The target is subunit M of a type I restriction endonuclease from Methylophilaceae, and the sequence used may be just one domain of it. The site takes in several strands, some neighbouring loops, a helix near the N-terminus and the C-terminal tail. The binder is an antibody Fv with a heavy and a light chain, each numbered sequentially rather than by an antibody scheme.

Target sequence: MITATLKEHCDAHQLNITPFIDQYAYKQWGELSLDDIAANNDELNEVAGHVLGKYNLPTGEDIYIETSWSDVERYTVVMFCGER

Starting design: VH: DVQLQESGPSLVKPSQTLSLTCSVTGDSISRRFWSWIRKFPGNRLEYMGYVYLEGKTKYNPSLKSRISITRDTSKNQYYLDLNSVTTEDTATYYCANGGLEYWGQGTLVTVSA VL: DIVLTQSPATLSVTPGNSVSLSCRASQSVSRYLHWYQQKSHESPRLLIKYASFKESGIPSRFRGRGRGTRFRLSINSVETEDFGMYFCQQSDGFPLTFGGGTKLEIK

The two are predicted to dock like this:
């Protein structure tokens, strides 16, 4: 769910990402453009798709929360922007 | 509005070290991942590696121990050093952020005797 | 390394017609597949990230699809500014790798 690189950073700086996960769970996609917000919301109606949220850490870095799903799998990853 | 600009020599002799600088404006390099990519004649792109938080790095194994990527946060610059170059290292070199969203304009480096 | 195979190598099209560019990965990359355009004497321009998310300012005629090992970039009603090279790139495995490119040219 969270990448090792981001977890190490959060542990070292005592950062709690739960508020960002909560925003994401309520479809508050963060620092996306209006077009990307609309694209996420349209994708939620698909049987297979993906959505992306972007957030800024208190230490200044941007992170992504990304969910991809299909009829056989669903996963969510929390990572630095540019990590994957 | 992030901008990247490569600088360095356009000609390097075989066996020497190729050294390039990427100057970044519009963002602090301490907060992101920063990459080097090169494009060979014939349109083949190769990801070289990145530098990220606290100066940690990750390098393409194809470059083995020849590559070093470093940064100077006070100058908002990061650097590529490629040791022991051959003519096969002739390419256009690009700097980019970790997500490859913002690219410099590229600099052609020719390795020739 | 994850090999990305793009086809066709060259695609000739009359402006106004639609095209689809293919990228195949040697193993699943989930949705960690991105598309770039590169015109002569320019740097690569990110068009689509994570298979289907358009970057800001990219026209609606561009559409990305796919997951796993098979991906497509569609351009509906090609315009003259669309001619150039197109590359796919994966970020699921390190090192990041690029496809060999598809040249989109005027017919």
């Amino acid at each position: 769910m969270i990448t090792a690189t981001l977890k190490e950073h959060c542990d070292a700086h005592q950062l709690n990402i739960t508020p960002f996960i909560d925003q994401y769970a309520y479809k508050q996609w963060g620092e996306l453009s209006l077009d990307d917000i609309a694209a996420n919301n349209d994708e939620l109606n698909e049987v297979a798709g993906h959505v992306l949220g972007k957030y800024n850490l208190p230490t200044g870095e941007d992170i992504y929360i990304e969910t991809s799903w299909s009829d056989v799998e669903r996963y969510t990853v929390v990572m630095f922007c540019g990590e994957r | 509005d992030v901008q990247l600009q490569e600088s360095g020599p356009s000609l390097v002799k075989p066996s020497q070290t190729l050294s390039l600088t990427c100057s970044v404006t519009g963002d602090s390099i301490s907060r992101r991942f920063w990459s080097w990519i090169r494009k060979f004649p014939g349109n083949r792109l190769e990801y070289m590696g990145y530098v990220y938080l606290e100066g940690k790095t990750k390098y393409n194994p194809s470059l083995k121990s020849r590559i070093s990527i470093t940064r100077d946060t006070s100058k908002n610059q990061y650097y590529l050093d490629l040791n022991s170059v051959t003519t096969e290292d002739t390419a256009t070199y690009y700097c980019a952020n970790g997500g490859l969203e913002y690219w410099g304009q590229g600099t052609l480096v020719t390795v020739s005797a | 390394d994850i090999v990305l195979t793009q086809s066709p190598a060259t695609l000739s099209v009359t402006p106004g017609n639609s095209v689809s560019l293919s990228c195949r990965a040697s193993q699943s990359v989930s949705r960690y597949l991105h598309w770039y355009q590169q015109k002569s004497h320019e740097s690569p321009r990110l068009l689509i990230k994570y298979a289907s998310f358009k970057e800001s300012g990219i026209p609606s005629r561009f559409r990305g699809r796919g997951r796993g090992t098979r991906f497509r970039l569609s351009i509906n009603s090609v315009e003259t500014e669309d001619f150039g090279m197109y590359f796919c790139q994966q970020s699921d495995g390190f090192p990041l790798t690029f496809g060999g490119g598809t040249k989109l040219e005027i017919k």

Every structure and every change in binding described here is predicted, and none is measured.

At the start, the heavy chain faces target Thr5, Glu8, His9, Gly60 to Asp62, and Phe80. The light chain covers target His50, Leu52, Tyr64, Glu66 and Met79, and surrounds the terminal Arg84. Each step is compared with the working design, meaning the best one so far.

The first step changes heavy glycine 98 to leucine, and the result scores below the starting design. This CDR-H3 glycine only grazes target Gly82. With leucine there is no reliable pose, so the new contacts cannot be read. There may simply be too little room for a bulky side chain. Glycine stays.

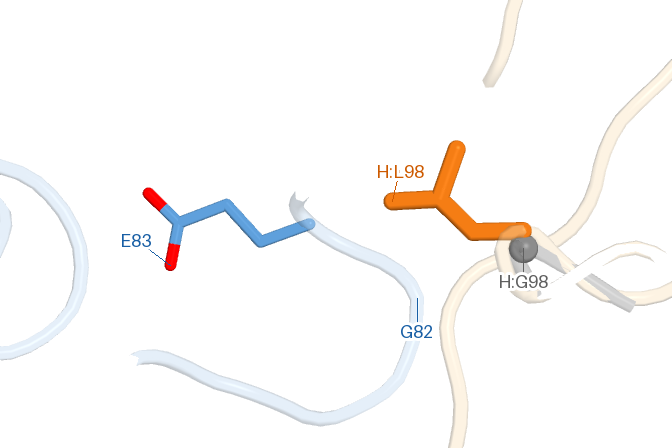
Heavy glycine 98 to leucine, laid onto the earlier pose near target Gly82 and Glu83, with the old side chain in gray, the new one in orange and target residues in blue. Here and below, any dashes link polar atoms that lie close in one sampled model; a bond that most other predictions lack is treated as absent in the text.

Changing light leucine 96 to phenylalanine scores above the starting design and gives a new working design. The leucine, in CDR-L3, has no consistent contact with the target, while the ring just reaches target Glu83. That is little to explain a gain, though the larger side chain may fill space beside the tail or support the loops around it.

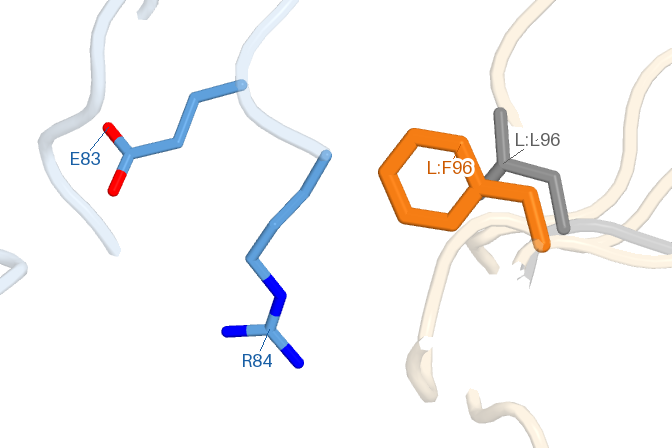
Light leucine 96 to phenylalanine, with target Glu83 and Arg84.

Next, heavy leucine 100 goes to arginine. It scores far above the working design and is carried forward. Leucine at this CDR-H3 position makes no lasting contact, but arginine hydrogen-bonds to the backbone of target Arg84, and heavy Phe33 now also rests against target Gly82. A long, positively charged donor suits backbone oxygens, especially at the end of a chain, so a better hold on the tail is a plausible reason.

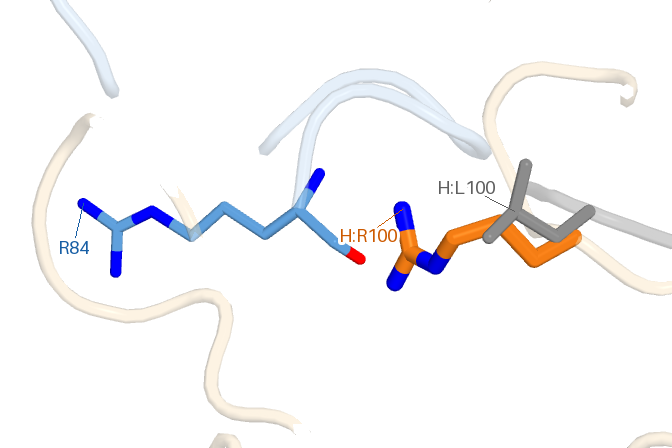
Heavy leucine 100 to arginine, with target Arg84.

With heavy tyrosine 52 changed to histidine, the design scores below the working one. Both rings lie against target Thr5 from CDR-H2, so the differences are elsewhere. Heavy Glu54 gains a hydrogen bond to target His9, but CDR-H1 loosens: Arg31 leaves target Gly60, Arg32 loses its salt bridge to target Asp62, and Phe33 leaves target Gly82. The larger tyrosine may help position that neighbouring loop, and it is retained.

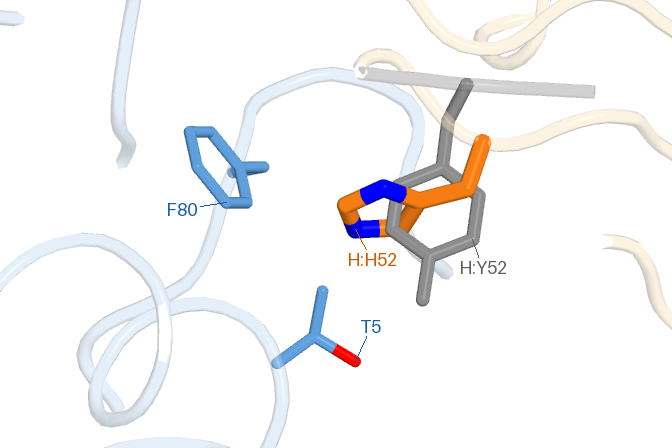
Heavy tyrosine 52 to histidine, with target Thr5 and Phe80.

Heavy glycine 98 to threonine scores below the working design and is dropped. Threonine makes fuller contact with target Gly82 than glycine does, but heavy Phe33 loses both Gly82 and Glu83. The added side chain seems to compete with the ring for the tail. Together with the leucine result, this suggests a tight space, or a loop shape that needs glycine.

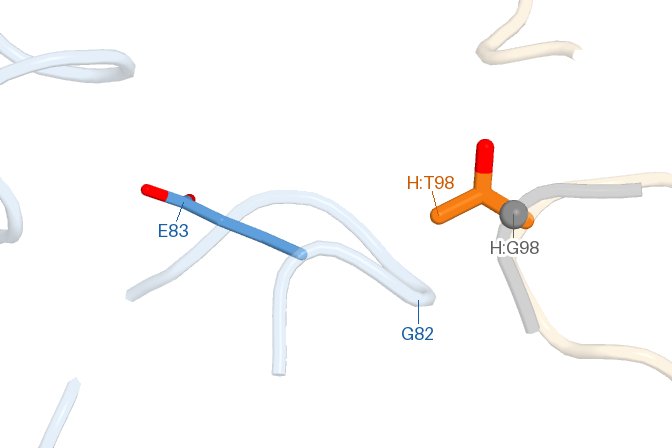
Heavy glycine 98 to threonine, with target Gly82 and Glu83.

In CDR-L2, light tyrosine 50 to tryptophan scores below the working design. Tyrosine sits against target Tyr64 and Met79 and hydrogen-bonds to the backbone of Arg84. Tryptophan keeps that packing and extends it to Leu52 and Glu66, but gives up the hydrogen bond.

Its light-chain neighbours rearrange too. His34 picks up the target Arg84 backbone, Arg31 pairs with target Glu66, and Ser52 bonds to target His50. Against that, light Tyr32 loses target Glu66 and Met79, and heavy Leu53 loses target His9. The extra contacts apparently do not make up for those displaced, so tyrosine stays.

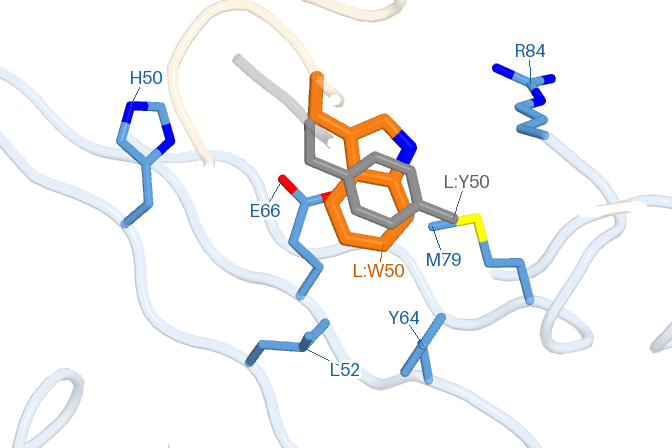
Light tyrosine 50 to tryptophan, with target His50, Leu52, Tyr64, Glu66, Met79 and Arg84.

Heavy arginine 31 to lysine scores above the working design and joins it. The CDR-H1 arginine lies against target Gly60 and Glu61. Lysine does the same, while adding a salt bridge to Glu61 and a hydrogen bond to the backbone of Thr59. The charge is unchanged, so the benefit probably comes from geometry, with the compact amine fitting these partners better than a broad guanidinium group.

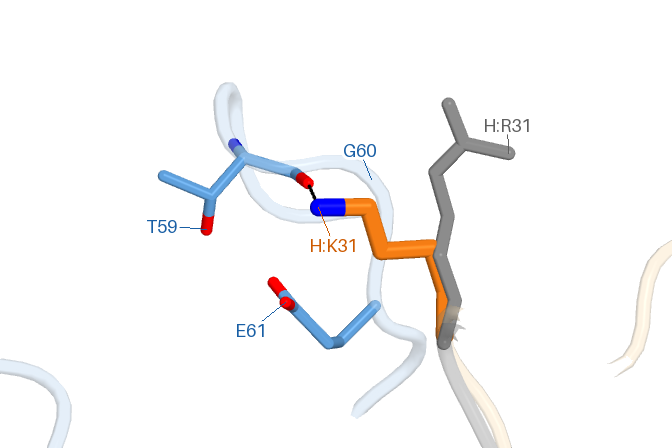
Heavy arginine 31 to lysine, with target Thr59, Gly60 and Glu61.

When heavy phenylalanine 33 becomes lysine, the design scores far below the working one. The CDR-H1 ring covers target Phe80, Gly82 and Glu83. Lysine still touches Glu83 and hydrogen-bonds to the backbone of Gly82 and Glu83, but the contact with Phe80 is gone. Heavy Lys31 also loses its salt bridge, while light Tyr50 gains contact with target His50. The new bonds probably cannot pay for losing aromatic packing and putting a charge in its place. Phenylalanine stays.

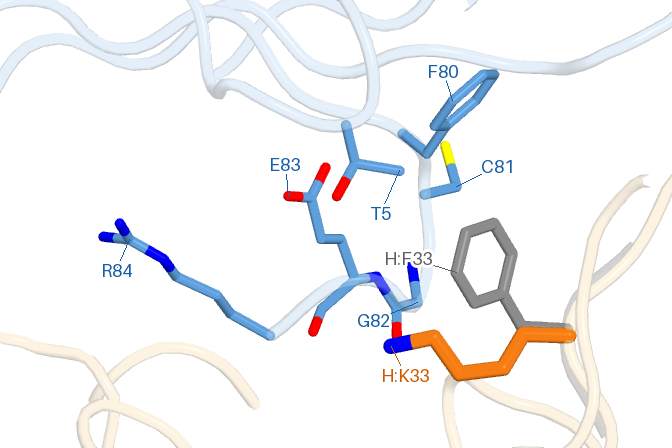
Heavy phenylalanine 33 to lysine, with target Thr5, Phe80, Cys81, Gly82, Glu83 and Arg84.

Light serine 91 to proline scores far below the working design and is discarded. Either residue lies against target Arg84, so the direct contact explains little. Elsewhere, light Tyr32 loses target Met79 and heavy Lys31 loses its salt bridge to target Glu61. Proline restricts the backbone and has no amide hydrogen, which could distort CDR-L3 where it meets the tail.

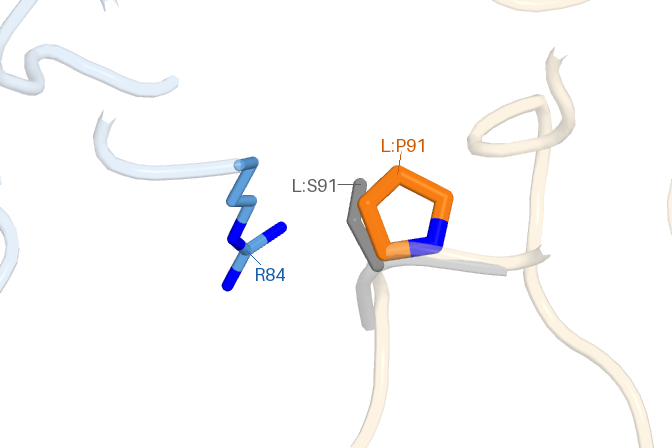
Light serine 91 to proline, with target Arg84.

Changing light tyrosine 50 to isoleucine scores below the working design. Isoleucine touches target Leu52 and Tyr64 but loses Met79 and the bond to the Arg84 backbone. Light His34 again takes up that backbone, light Lys49 settles against target Tyr64, and heavy Glu101 pairs with target Lys54. Meanwhile heavy Lys31 loses target Thr59 and Glu61. Hydrophobic character alone seems insufficient here, and tyrosine is kept.

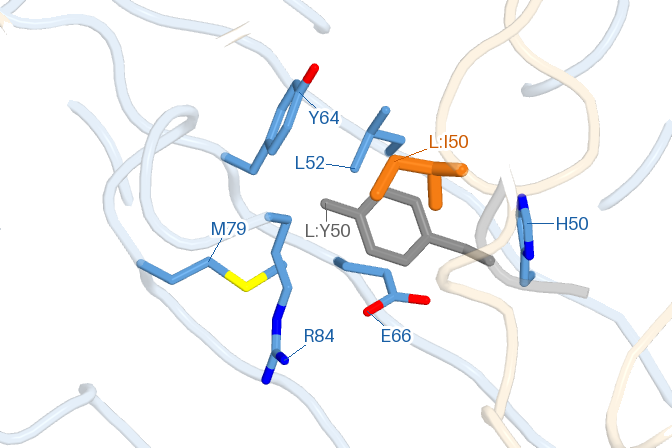
Light tyrosine 50 to isoleucine, with target His50, Leu52, Tyr64, Glu66, Met79 and Arg84.

Returning light phenylalanine 96 to leucine scores below the working design, so phenylalanine remains. The ring only brushes target Glu83 and Arg84, and leucine holds neither. This agrees with the earlier step in the opposite direction: the preference for phenylalanine survives the heavy-chain changes, even though its visible contact is marginal.

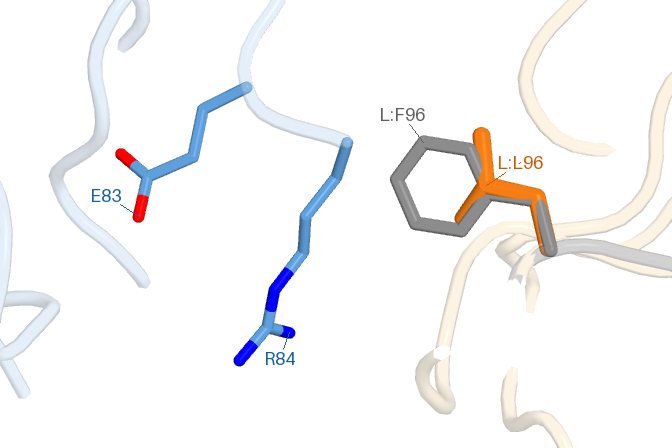
Light phenylalanine 96 to leucine, with target Glu83 and Arg84.

In the framework, light lysine 49 to serine scores below the working design and is not kept. Lysine hydrogen-bonds to target Tyr64, whereas serine makes no stable contact and is presumably too short. Light Arg31 also loses its bond to target His50. A residue outside the CDRs can still be part of the binding surface.

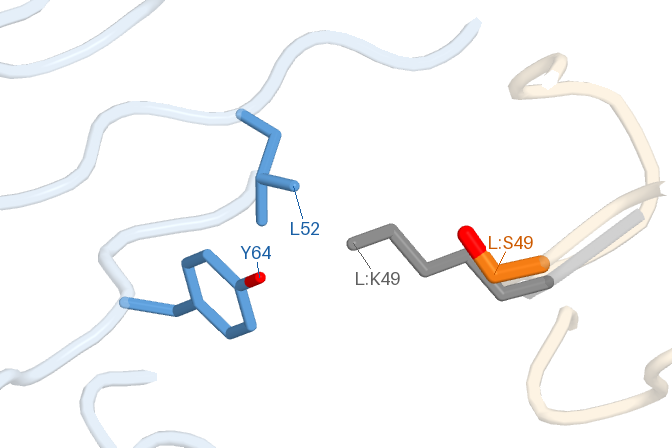
Light lysine 49 to serine, with target Leu52 and Tyr64.

The step from light tyrosine 50 to arginine scores below the working design. Arginine touches target Leu52 and forms a salt bridge with Glu66, but abandons Tyr64, Met79 and the Arg84 backbone. Light Lys49 loses target Tyr64 and light Phe53 loses target Leu52, although light Ser30 gains a bond to target Tyr75. Tryptophan, isoleucine and arginine all drop the bond from this position to the tail, which suggests that tyrosine stays ahead by combining a ring with a well-placed hydroxyl.

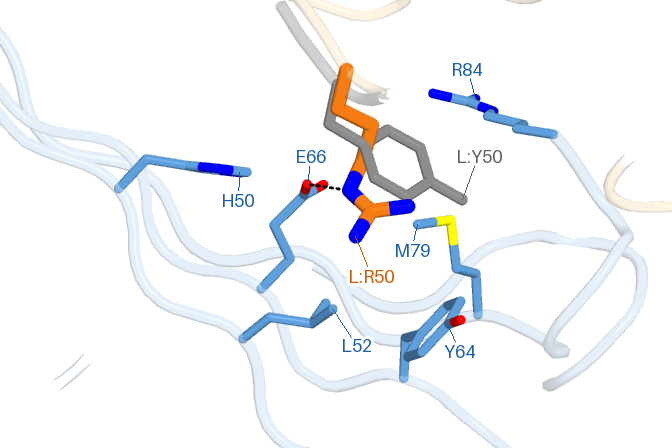
Light tyrosine 50 to arginine, with target His50, Leu52, Tyr64, Glu66, Met79 and Arg84.

Heavy leucine 53 to phenylalanine scores about level with the working design, which keeps its leucine. Both side chains reach from CDR-H2 to target His9, Glu61 and Phe80. A bond from light Ser30 to target Tyr75 appears, with no clear benefit. This patch seems to accept either hydrophobic shape.

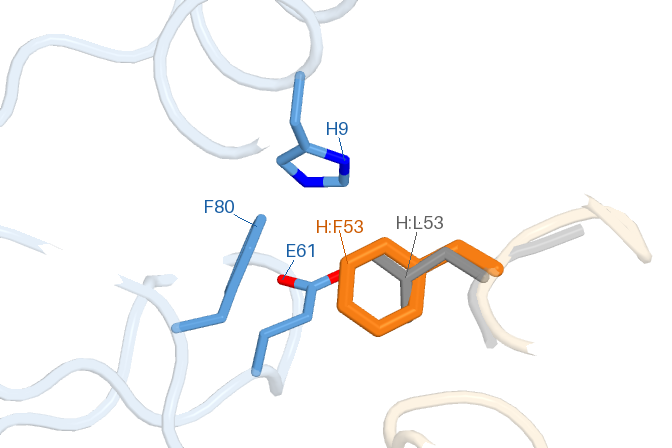
Heavy leucine 53 to phenylalanine, with target His9, Glu61 and Phe80.

With heavy tyrosine 52 changed to leucine, the design scores below the working one, and tyrosine stays. Leucine only skims target Thr5, where tyrosine sits firmly. Heavy Tyr50 gains a bond to the backbone of target Glu83, but heavy Lys31 and Arg32 lose their salt bridges and heavy Phe33 leaves target Gly82. Histidine causes similar losses, strengthening the inference that this tyrosine supports CDR-H1.

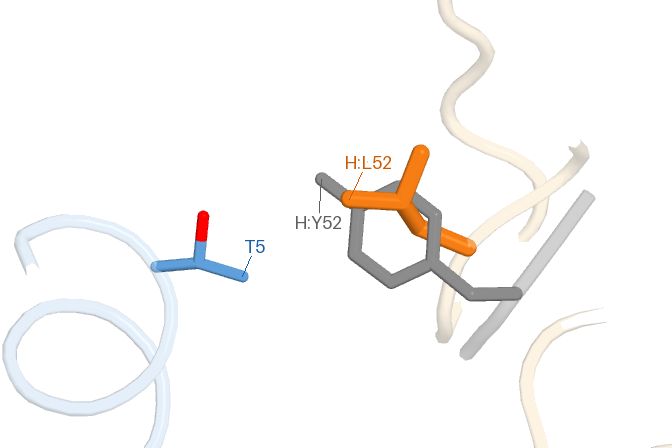
Heavy tyrosine 52 to leucine, with target Thr5.

The best design overall carries light leucine 96 to phenylalanine, heavy leucine 100 to arginine and heavy arginine 31 to lysine. It scores far above the start, and its interface is confidently predicted. The bond from heavy Arg100 to the tail is not among the steady contacts of the final model, so that explanation for its gain remains tentative.

Final design: VH: DVQLQESGPSLVKPSQTLSLTCSVTGDSISKRFWSWIRKFPGNRLEYMGYVYLEGKTKYNPSLKSRISITRDTSKNQYYLDLNSVTTEDTATYYCANGGREYWGQGTLVTVSA VL: DIVLTQSPATLSVTPGNSVSLSCRASQSVSRYLHWYQQKSHESPRLLIKYASFKESGIPSRFRGRGRGTRFRLSINSVETEDFGMYFCQQSDGFPFTFGGGTKLEIK

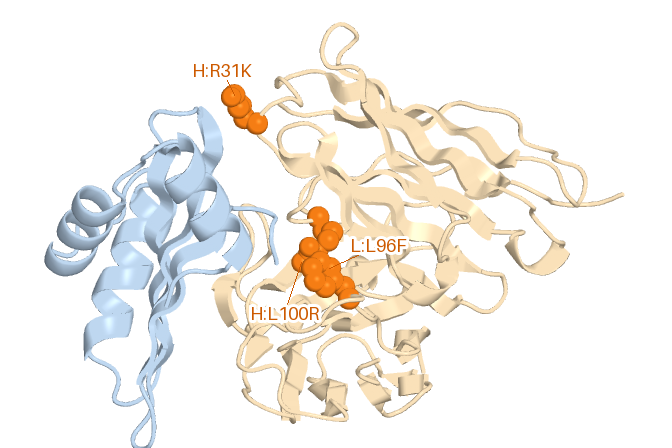
The final complex, with the target in pale blue, the binder in pale orange and side chains that differ from the start as orange spheres.

For this target, the predictions favor enclosing the tail from Phe80 to Arg84. That means an aromatic ring at heavy 33, arginine at heavy 100, phenylalanine at light 96 and glycine left at heavy 98. Light Ser91 and Asp92 meet target Arg84, the aspartate through a salt bridge, though it is never varied.

The acidic pair of target Glu61 and Asp62 suits positive side chains at heavy 31 and 32, with lysine preferred at 31. Next to them, heavy 52 favors tyrosine, and heavy 53 takes leucine or phenylalanine. On the face around target Tyr64 and Met79, the predictions favor tyrosine at light 50 and a long donor such as lysine at light 49.

They disfavor added bulk at heavy 98, lysine at heavy 33, proline at light 91 and smaller side chains at heavy 52 or light 49. Be wary, too, of changes that add contacts while displacing those of their neighbours, since that trade repeatedly weakens predicted binding here.